The target is a minor tail protein from Hyphomicrobiales.

Target sequence: MGDYWTNPVRHPEDVGVGHIRRTVEWDDAGLVTGIPIGALEAGAIPLRAGVLVQTAFNAGTTNVLVLGSTADDDGLVTSANAAAGALGVKVGTGAQIGIPLAANTVFYAKFTQTGTAASAGKATLWVEYLNKREVEGTAFPAN

Starting minibinder: SPSEAEEPRLERDIAIVRRELRENPDEGDPENQDIRLALRMLEERLREVRAENARERREQQGQ

The predicted pose of the binder on its target:
């Protein structure tokens, strides 16, 4: 039995649905090039994703916070979804939402800014997902 | 070469994740668990990329 079939048990409240959640701030090292916030195994399904902007990012012209992978850096939360200069919940509509992952995938948060560099900003990113063990009827490669 | 550019990016990502795990070592914390899985995947990918880059260098030197 492969190791990925025996991956650790999720939180008790993750029965049926799991969550990745990560808070970032404007000055986190690496955020402007993308930082890893979590990962999912092949076959898992990202059901929903989003950003809660808790403190508006304040670069002079544009403030954009995206969530995705190296294959599609805004595959969960796109620039159209998450104008990080405004407070509140931004719901992702990226192309990977609702689509089983073809491969083991690391997810990255990336903040892109123009104008005078930001001196404030705080947001919490999330991904809700079904893992491959909890997805009945999902085509697994091992069949 | 895509694999040559990927190696330093993976090294950077791994360094970020390892620092975060040192600062938050609680294995019961869900954020710790999520990041540990990411680290495992990044380390596996880095091994693959390094092997590919080493093979490419040997092929170039064999000309």
């Amino acid at each position: 039995m492969g190791d990925y079939w025996t991956n650790p048990v999720r939180h008790p409240e993750d029965v049926g649905v799991g969550h990745i959640r990560r808070t970032v701030e404007w000055d986190d090292a690496g955020l402007v090039t993308g930082i890893p916030i979590g990962a999912l195994e092949a076959g898992a399904i990202p059901l929903r994703a989003g950003v809660l902007v808790q403190t508006a990012f304040n670069a002079g012209t544009t403030n954009v916070l995206v969530l995705g992978s190296t294959a599609d850096d805004d595959g969960l939360v796109t620039s159209a979804n998450a104008a990080a200069g405004a407070l509140g919940v931004k719901v992702g509509t990226g192309a990977q939402i609702g689509i089983p992952l073809a491969a083991n995938t690391v997810f990255y948060a990336k903040f892109t800014q123009t104008g005078t560099a930001a001196s404030a900003g705080k947001a919490t990113l999330w991904v809700e997902y079904l893992n491959k063990r909890e997805v009945e009827g999902t085509a697994f490669p091992a069949n | 070469s895509p694999s040559e550019a990927e190696e330093p990016r993976l090294e950077r990502d791994i360094a970020i994740v390892r620092r975060e795990l040192r600062e938050n070592p609680d294995e019961g914390d869900p954020e710790n668990q999520d990041i540990r899985l990411a680290l495992r995947m990044l380390e596996e990918r880095l091994r693959e990329v390094r092997a590919e880059n080493a093979r490419e260098r040997r092929e170039q030197q064999g000309q």

All structures and binding effects described here come from computation, not measurement.

## Step 1: E44R

Consider E44R, in the binder's second helix, which is predicted to hurt binding. Glu44 has no stable contact with the target, and the arginine variant cannot be placed reliably, so contacts do not explain the loss. The starting design remains the current lead.

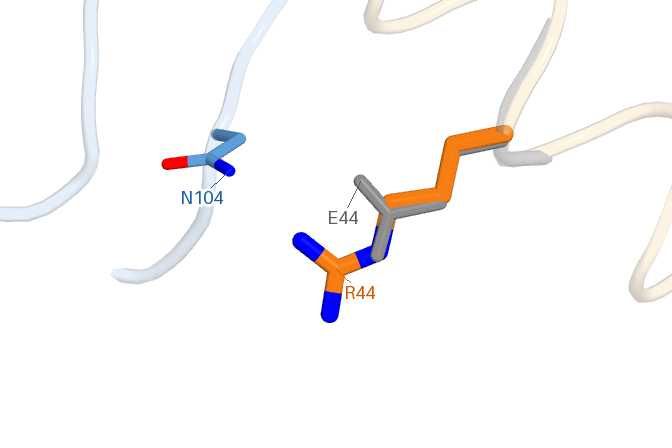
E44R near target Asn104, with the old side chain gray, the new one orange and the target blue. Each close-up shows one of several predicted models, with close polar atoms joined by dashes; the discussion ignores those that don't recur across predictions.

## Step 2: E31D and L37F

Once E31D and L37F are made, the binder is expected to grip more loosely than the current lead. These second-helix positions originally rest against target Arg21 and Ala39, respectively. The variant has no dependable binding geometry, and the effects of the shorter acid and the bulkier ring cannot be separated.

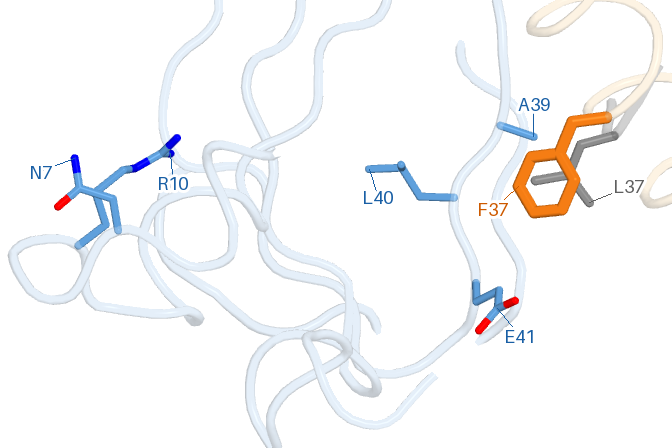
L37F with target Ala39, Leu40 and Glu41.

## Step 3: A38L

With A38L, the modelled complex seems far more loosely bound. Binder Ala38 lies where the second helix meets target Gly38 and Val106. No reliable arrangement emerges with leucine, plausibly because the helix approaches too closely to accommodate it.

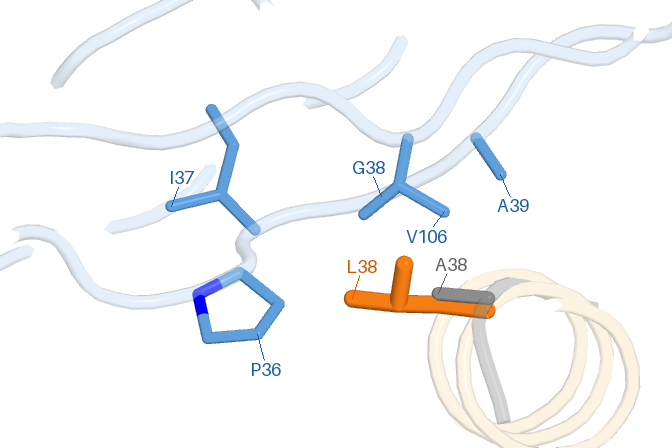
A38L with target Gly38 and Val106.

## Step 4: D34S

With D34S, predicted binding comes out stronger than for the current lead. In the second helix, Asp34 lies against target Ile20, whereas serine forms a hydrogen bond to the backbone of target Ala39. A small, neutral hydroxyl probably suits these strands better than a carboxylate, which is costly to withdraw from water. D34S is carried forward.

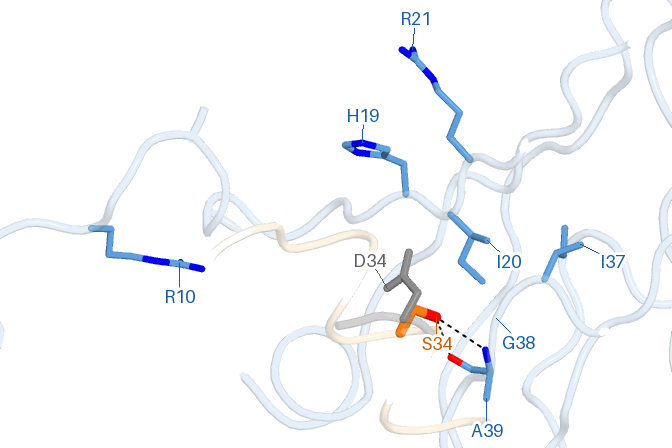
D34S with target Ile20, Arg21 and Ala39.

## Step 5: L37E

With L37E, the binder is predicted to hold the target less firmly. Leu37 touches target Ala39 and Leu40. Glutamate keeps the Ala39 contact but brings its charge close to target Glu41, suggesting repulsion. Binder Ala38 and Met41 also lose target Val106, although Glu31 gains contacts.

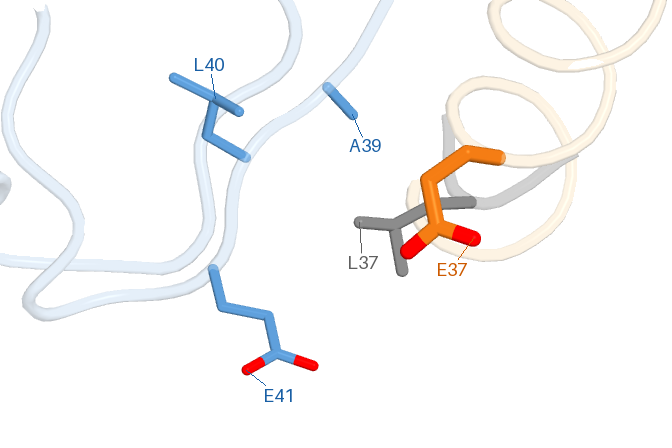
L37E with target Ala39, Leu40 and Glu41.

## Step 6: E20D and L37M

Consider E20D with L37M, a pair predicted to help binding. Asp20, in the first helix, preserves the salt bridge to target Arg22. Position 37 leaves target Ala39 and Leu40 for Ile20 and Tyr129, a hydrophobic surface that flexible methionine may reach more easily. Binder Glu31 also gains hydrogen bonds to target Thr23. Both replacements join the current lead, though this step cannot divide the credit.

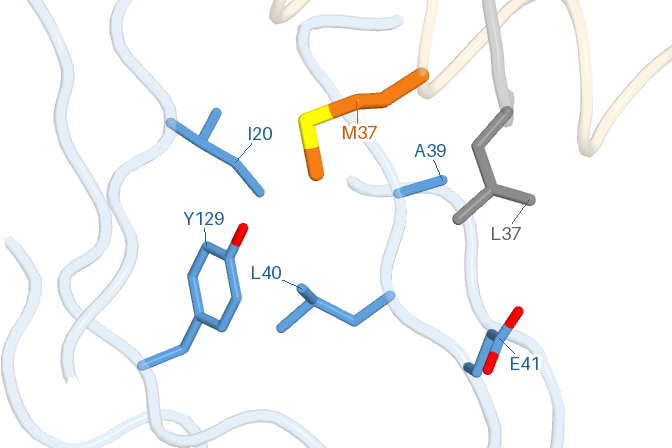
L37M with target Ile20, Ala39, Leu40 and Tyr129.

## Step 7: E31A and S34V

Once E31A and S34V are made, the computed grip is far looser. In the current lead, Glu31 lies along target Arg21 to Thr23, and Ser34 now bonds to the Arg21 backbone. Ala31 makes no lasting contact, while Val34 bonds through its own backbone to target Ala39. Binder Met37 also leaves target Ile20 and Tyr129. The loss of either polar side chain could be responsible.

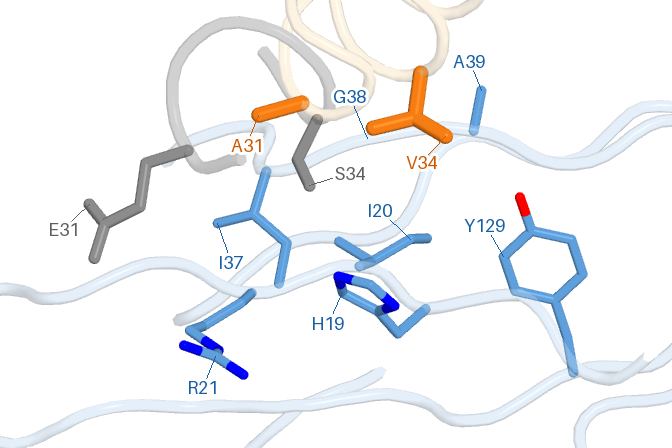
S34V and E31A with target Ile20, Arg21, Gly38 and Ala39.

## Step 8: D20E and P30K

With D20E and P30K, the predicted complex seems much more loosely bound. Glu20 retains the salt bridge to target Arg22. In the second helix, Pro30 only grazes target Arg21, and lysine finds no steady partner. Neighbouring Glu31 loses its backbone bond to target Thr23 and some packing, which may contribute.

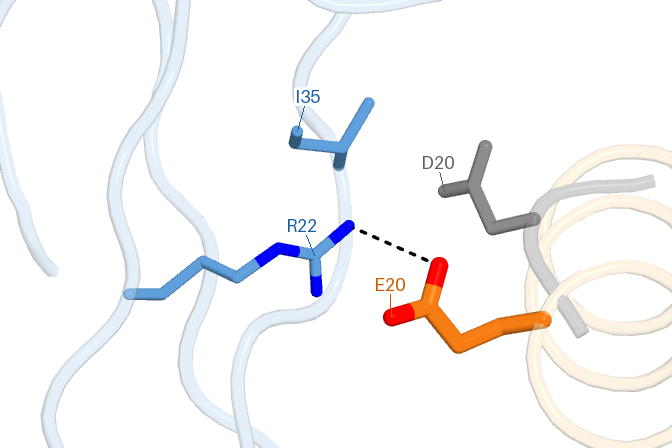
D20E with target Arg22 and Ile35.

## Step 9: S34M and L42I

With S34M and L42I, computed binding comes out far weaker. Methionine removes the hydroxyl beside target Arg21, while isoleucine moves the branch point of a second-helix side chain resting on target Pro36 and Val106. Either could spoil the fit, but the variant's placement is too uncertain to tell.

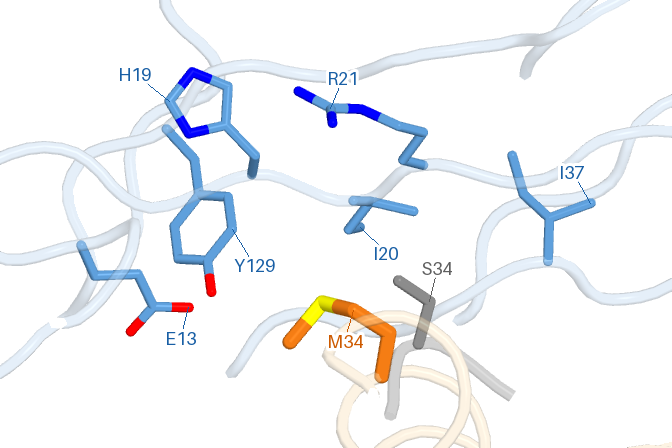
S34M with target His19, Ile20 and Arg21.

## Step 10: D20N and M41E

With D20N and M41E, the modelled binder holds the target much less firmly. Asn20 reduces the salt bridge with target Arg22 to a hydrogen bond. Met41, in the second helix, spans target Ala39, Leu40, Glu41, Asn104 and Val106. Glutamate keeps only Asn104, to which it hydrogen bonds, and Val106, and the binder shifts. Lost charge pairing and lost hydrophobic coverage are both plausible causes.

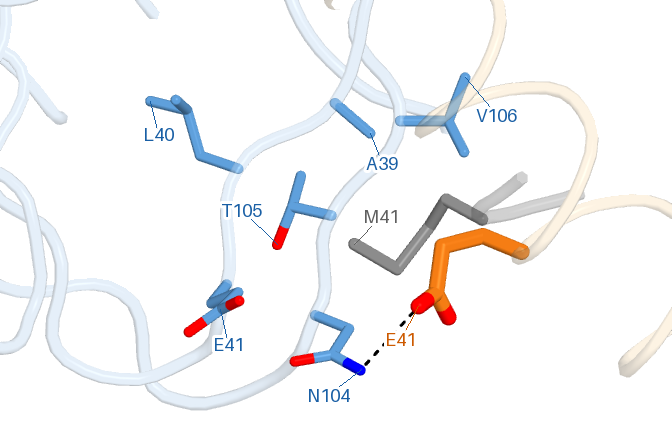
M41E with target Ala39, Glu41, Asn104 and Val106.

## Step 11: V17A

Consider V17A, in the first helix, which is predicted to help binding. Val17 presses against target Pro36, which alanine merely brushes. Binder Ile16 now meets that proline as Asp13 leaves it, and Arg19 gains a hydrogen bond to the backbone of target Ala29. The smaller side chain may let the helix settle more favorably. V17A is carried forward.

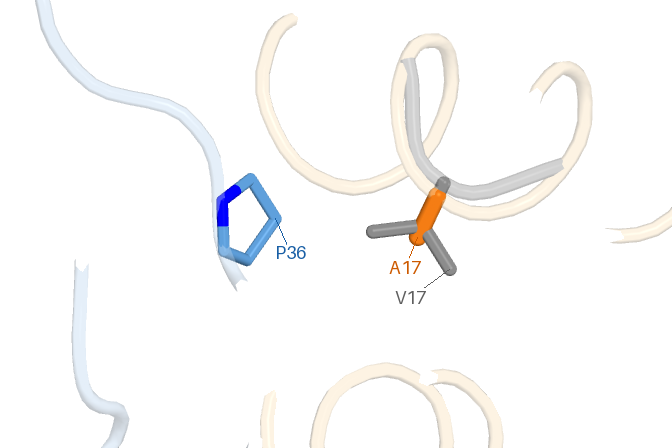
V17A with target Pro36.

## Step 12: E31H and S34W

Once E31H and S34W are made, the binder is expected to grip far more loosely. The replaced residues supply hydrogen bonds to target Thr23 and Arg21, and the variant yields no trustworthy arrangement. Tryptophan may be too large for the serine's site, but histidine could also contribute.

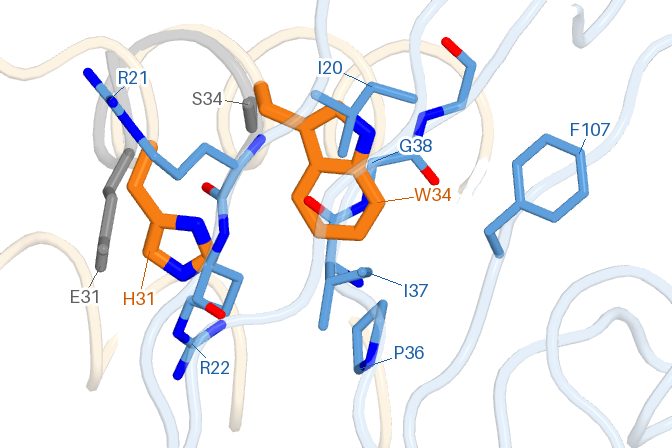
S34W and E31H with target Ile20, Arg21 and Arg22.

## Step 13: M37R

With M37R, the modelled complex seems more loosely bound. Arginine trades methionine's packing against target Ile20 and Tyr129 for a hydrogen bond to the Ala39 backbone, and binder Met41 loses target Leu40. Together with L37E, this suggests that position 37 prefers a nonpolar chain to either charge.

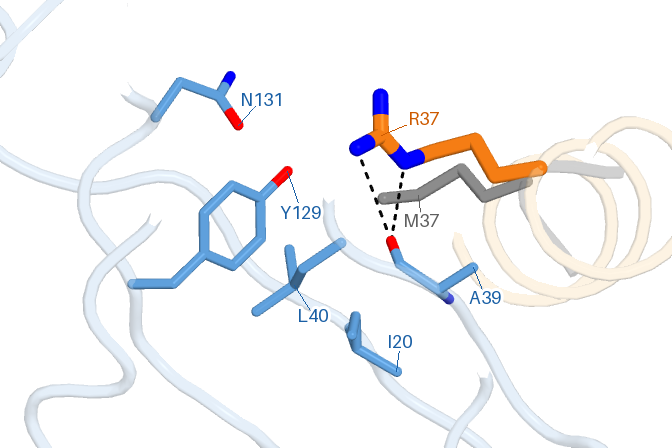
M37R with target Ile20, Ala39 and Tyr129.

## Step 14: D20E

With D20E alone, predicted binding comes out far weaker. Both acids touch target Arg22 and form a salt bridge with it, so the local contacts do not explain the difference. Binder Pro30 and Met41 lose target Arg21 and Val106, respectively, hinting that the extra methylene alters how the binder sits. This replacement alone could account for the result of step 8.

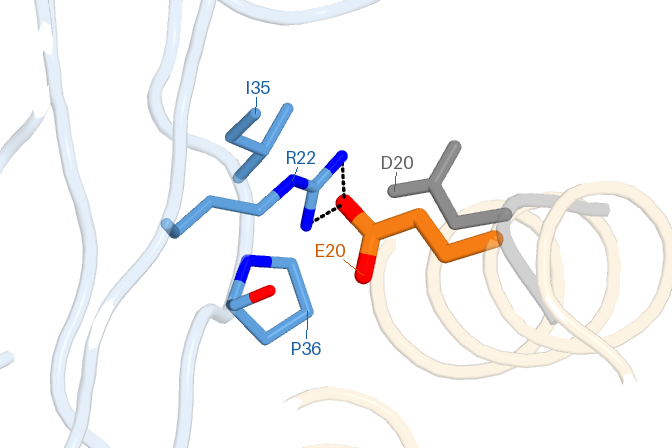
D20E with target Arg22, Ile35 and Pro36.

## Step 15: A51R

With A51R, the binder is predicted to hold the target about as firmly. Neither side chain makes a persistent target contact from this position, far along the second helix. The current lead keeps alanine.

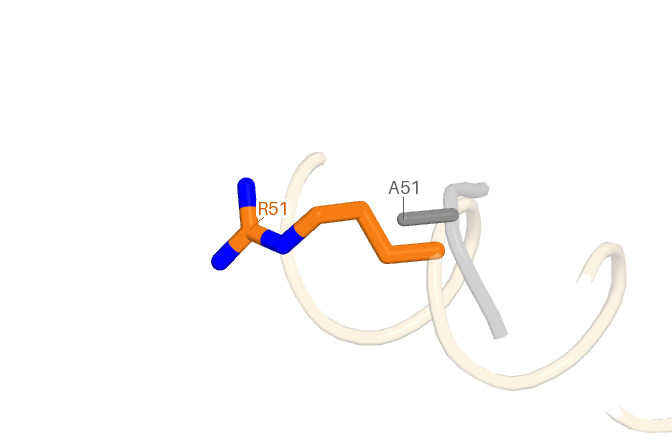
A51R, with no target residue near enough to draw.

## Step 16: I35R

Consider I35R, in the second helix, which is predicted to hurt binding greatly. Binder Ile35 lightly touches target Arg22 and Ile37. Arginine bonds to the backbone of target Arg21, and binder Glu31 gains a salt bridge, but Arg12 and Arg19 lose their bonds to target Gly30 and Ala29. The local gains seem to come at the first helix's expense.

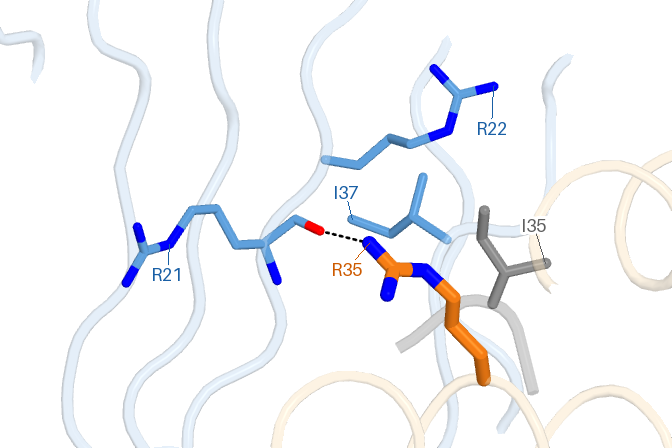
I35R with target Arg21, Arg22 and Ile37.

## Step 17: R19M

Once R19M is made, the computed grip is about as tight as the current lead's. Methionine gives up the hydrogen bond to target Ala29 and only skims that loop, suggesting that this bond alone contributes little. Arg19 is retained.

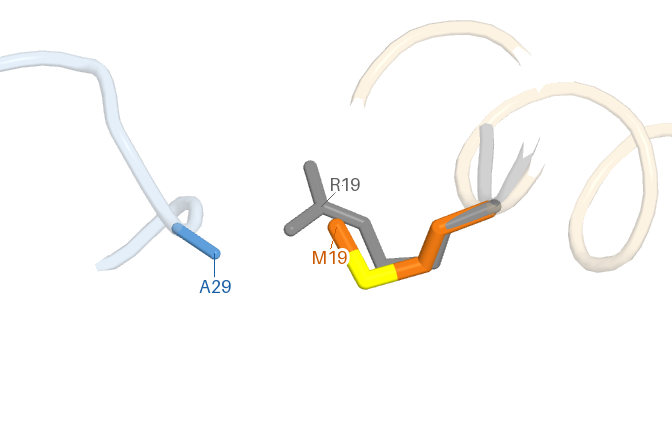
R19M with target Ala29.

## Step 18: S34Y and V49L

With S34Y and V49L, the predicted complex seems far more loosely bound. Tyr34 lies across target His19 to Arg21, bonding to the backbone of His19 instead of Arg21, while the first helix loses its bonds to target Ala29 and Gly30. Position 49, in the second helix, has no stable target contact either way, making tyrosine's bulk the likelier, though unisolated, cause.

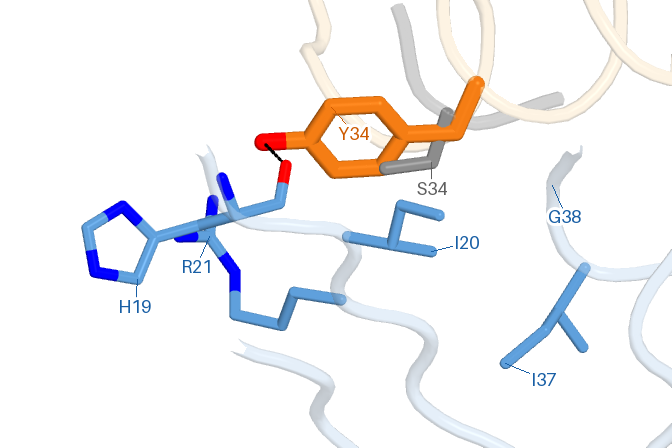
S34Y with target His19, Ile20 and Arg21.

## Step 19: D13F and R19H

With D13F and R19H, both in the first helix, computed binding comes out far weaker. Phenylalanine cannot reproduce Asp13's hydrogen bond to target Tyr108. Since Arg19's bond to target Ala29 appears dispensable, suspicion falls on D13F, but histidine is not tested alone and the variant cannot be positioned reliably.

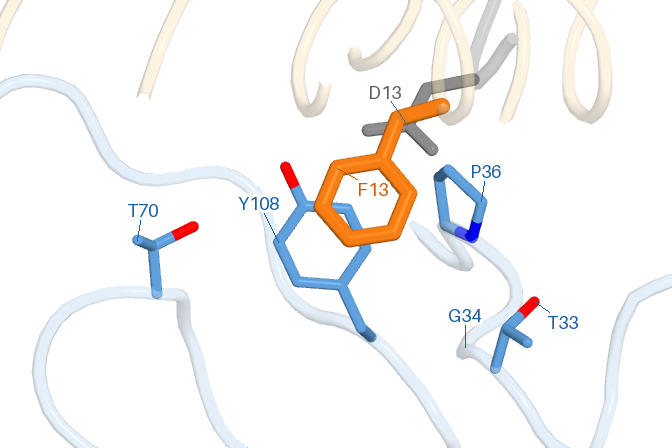
D13F with target Pro36 and Tyr108.

## The resulting design and the target's preferences

The best design, from step 11, carries V17A, E20D, D34S and L37M. It has a confidently modelled interface and is predicted to bind far better than the start.

Final sequence: SPSEAEEPRLERDIAIARRDLRENPDEGDPENQSIRMALRMLEERLREVRAENARERREQQGQ

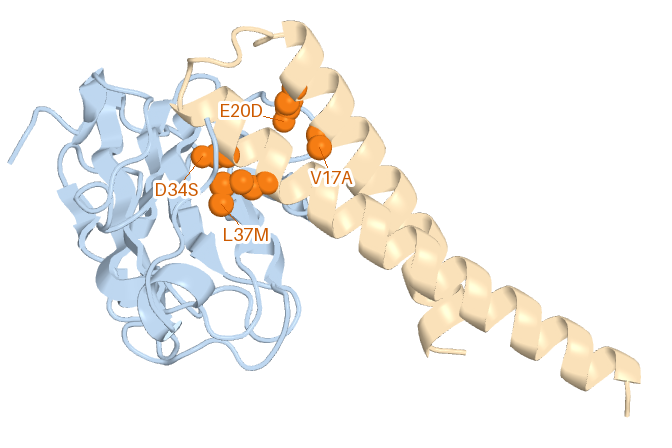
The final complex, with the target pale blue, the binder pale orange and the changed side chains as orange spheres.

On the binder's first helix, the predictions favor a short acid at position 20, facing target Arg22, and alanine over valine at 17, with Ile16 covering target Pro36. Binder Arg12 bonds to target Gly30, Thr33 and Gly34, and Asp13 to target Tyr108, although neither contribution is isolated.

On the second helix, they favor glutamate at 31 for hydrogen bonds to target Thr23, a small hydroxyl at 34 beside the target backbone, and alanine at 38 against target Gly38. Nonpolar side chains complete the interface: Met37 on target Ile20 and Tyr129, Met41 across target Ala39 to Glu41 and Asn104 to Val106, and Leu42 on target Pro36 and Val106. Support for positions 31, 41 and 42 comes only from contacts and paired replacements.

The predictions disfavor glutamate at 20, arginine at 35, charge at 37, added bulk at 38 and probably large side chains at 34. A new hydrogen bond appears to be a poor exchange when it unseats contacts elsewhere on the two helices.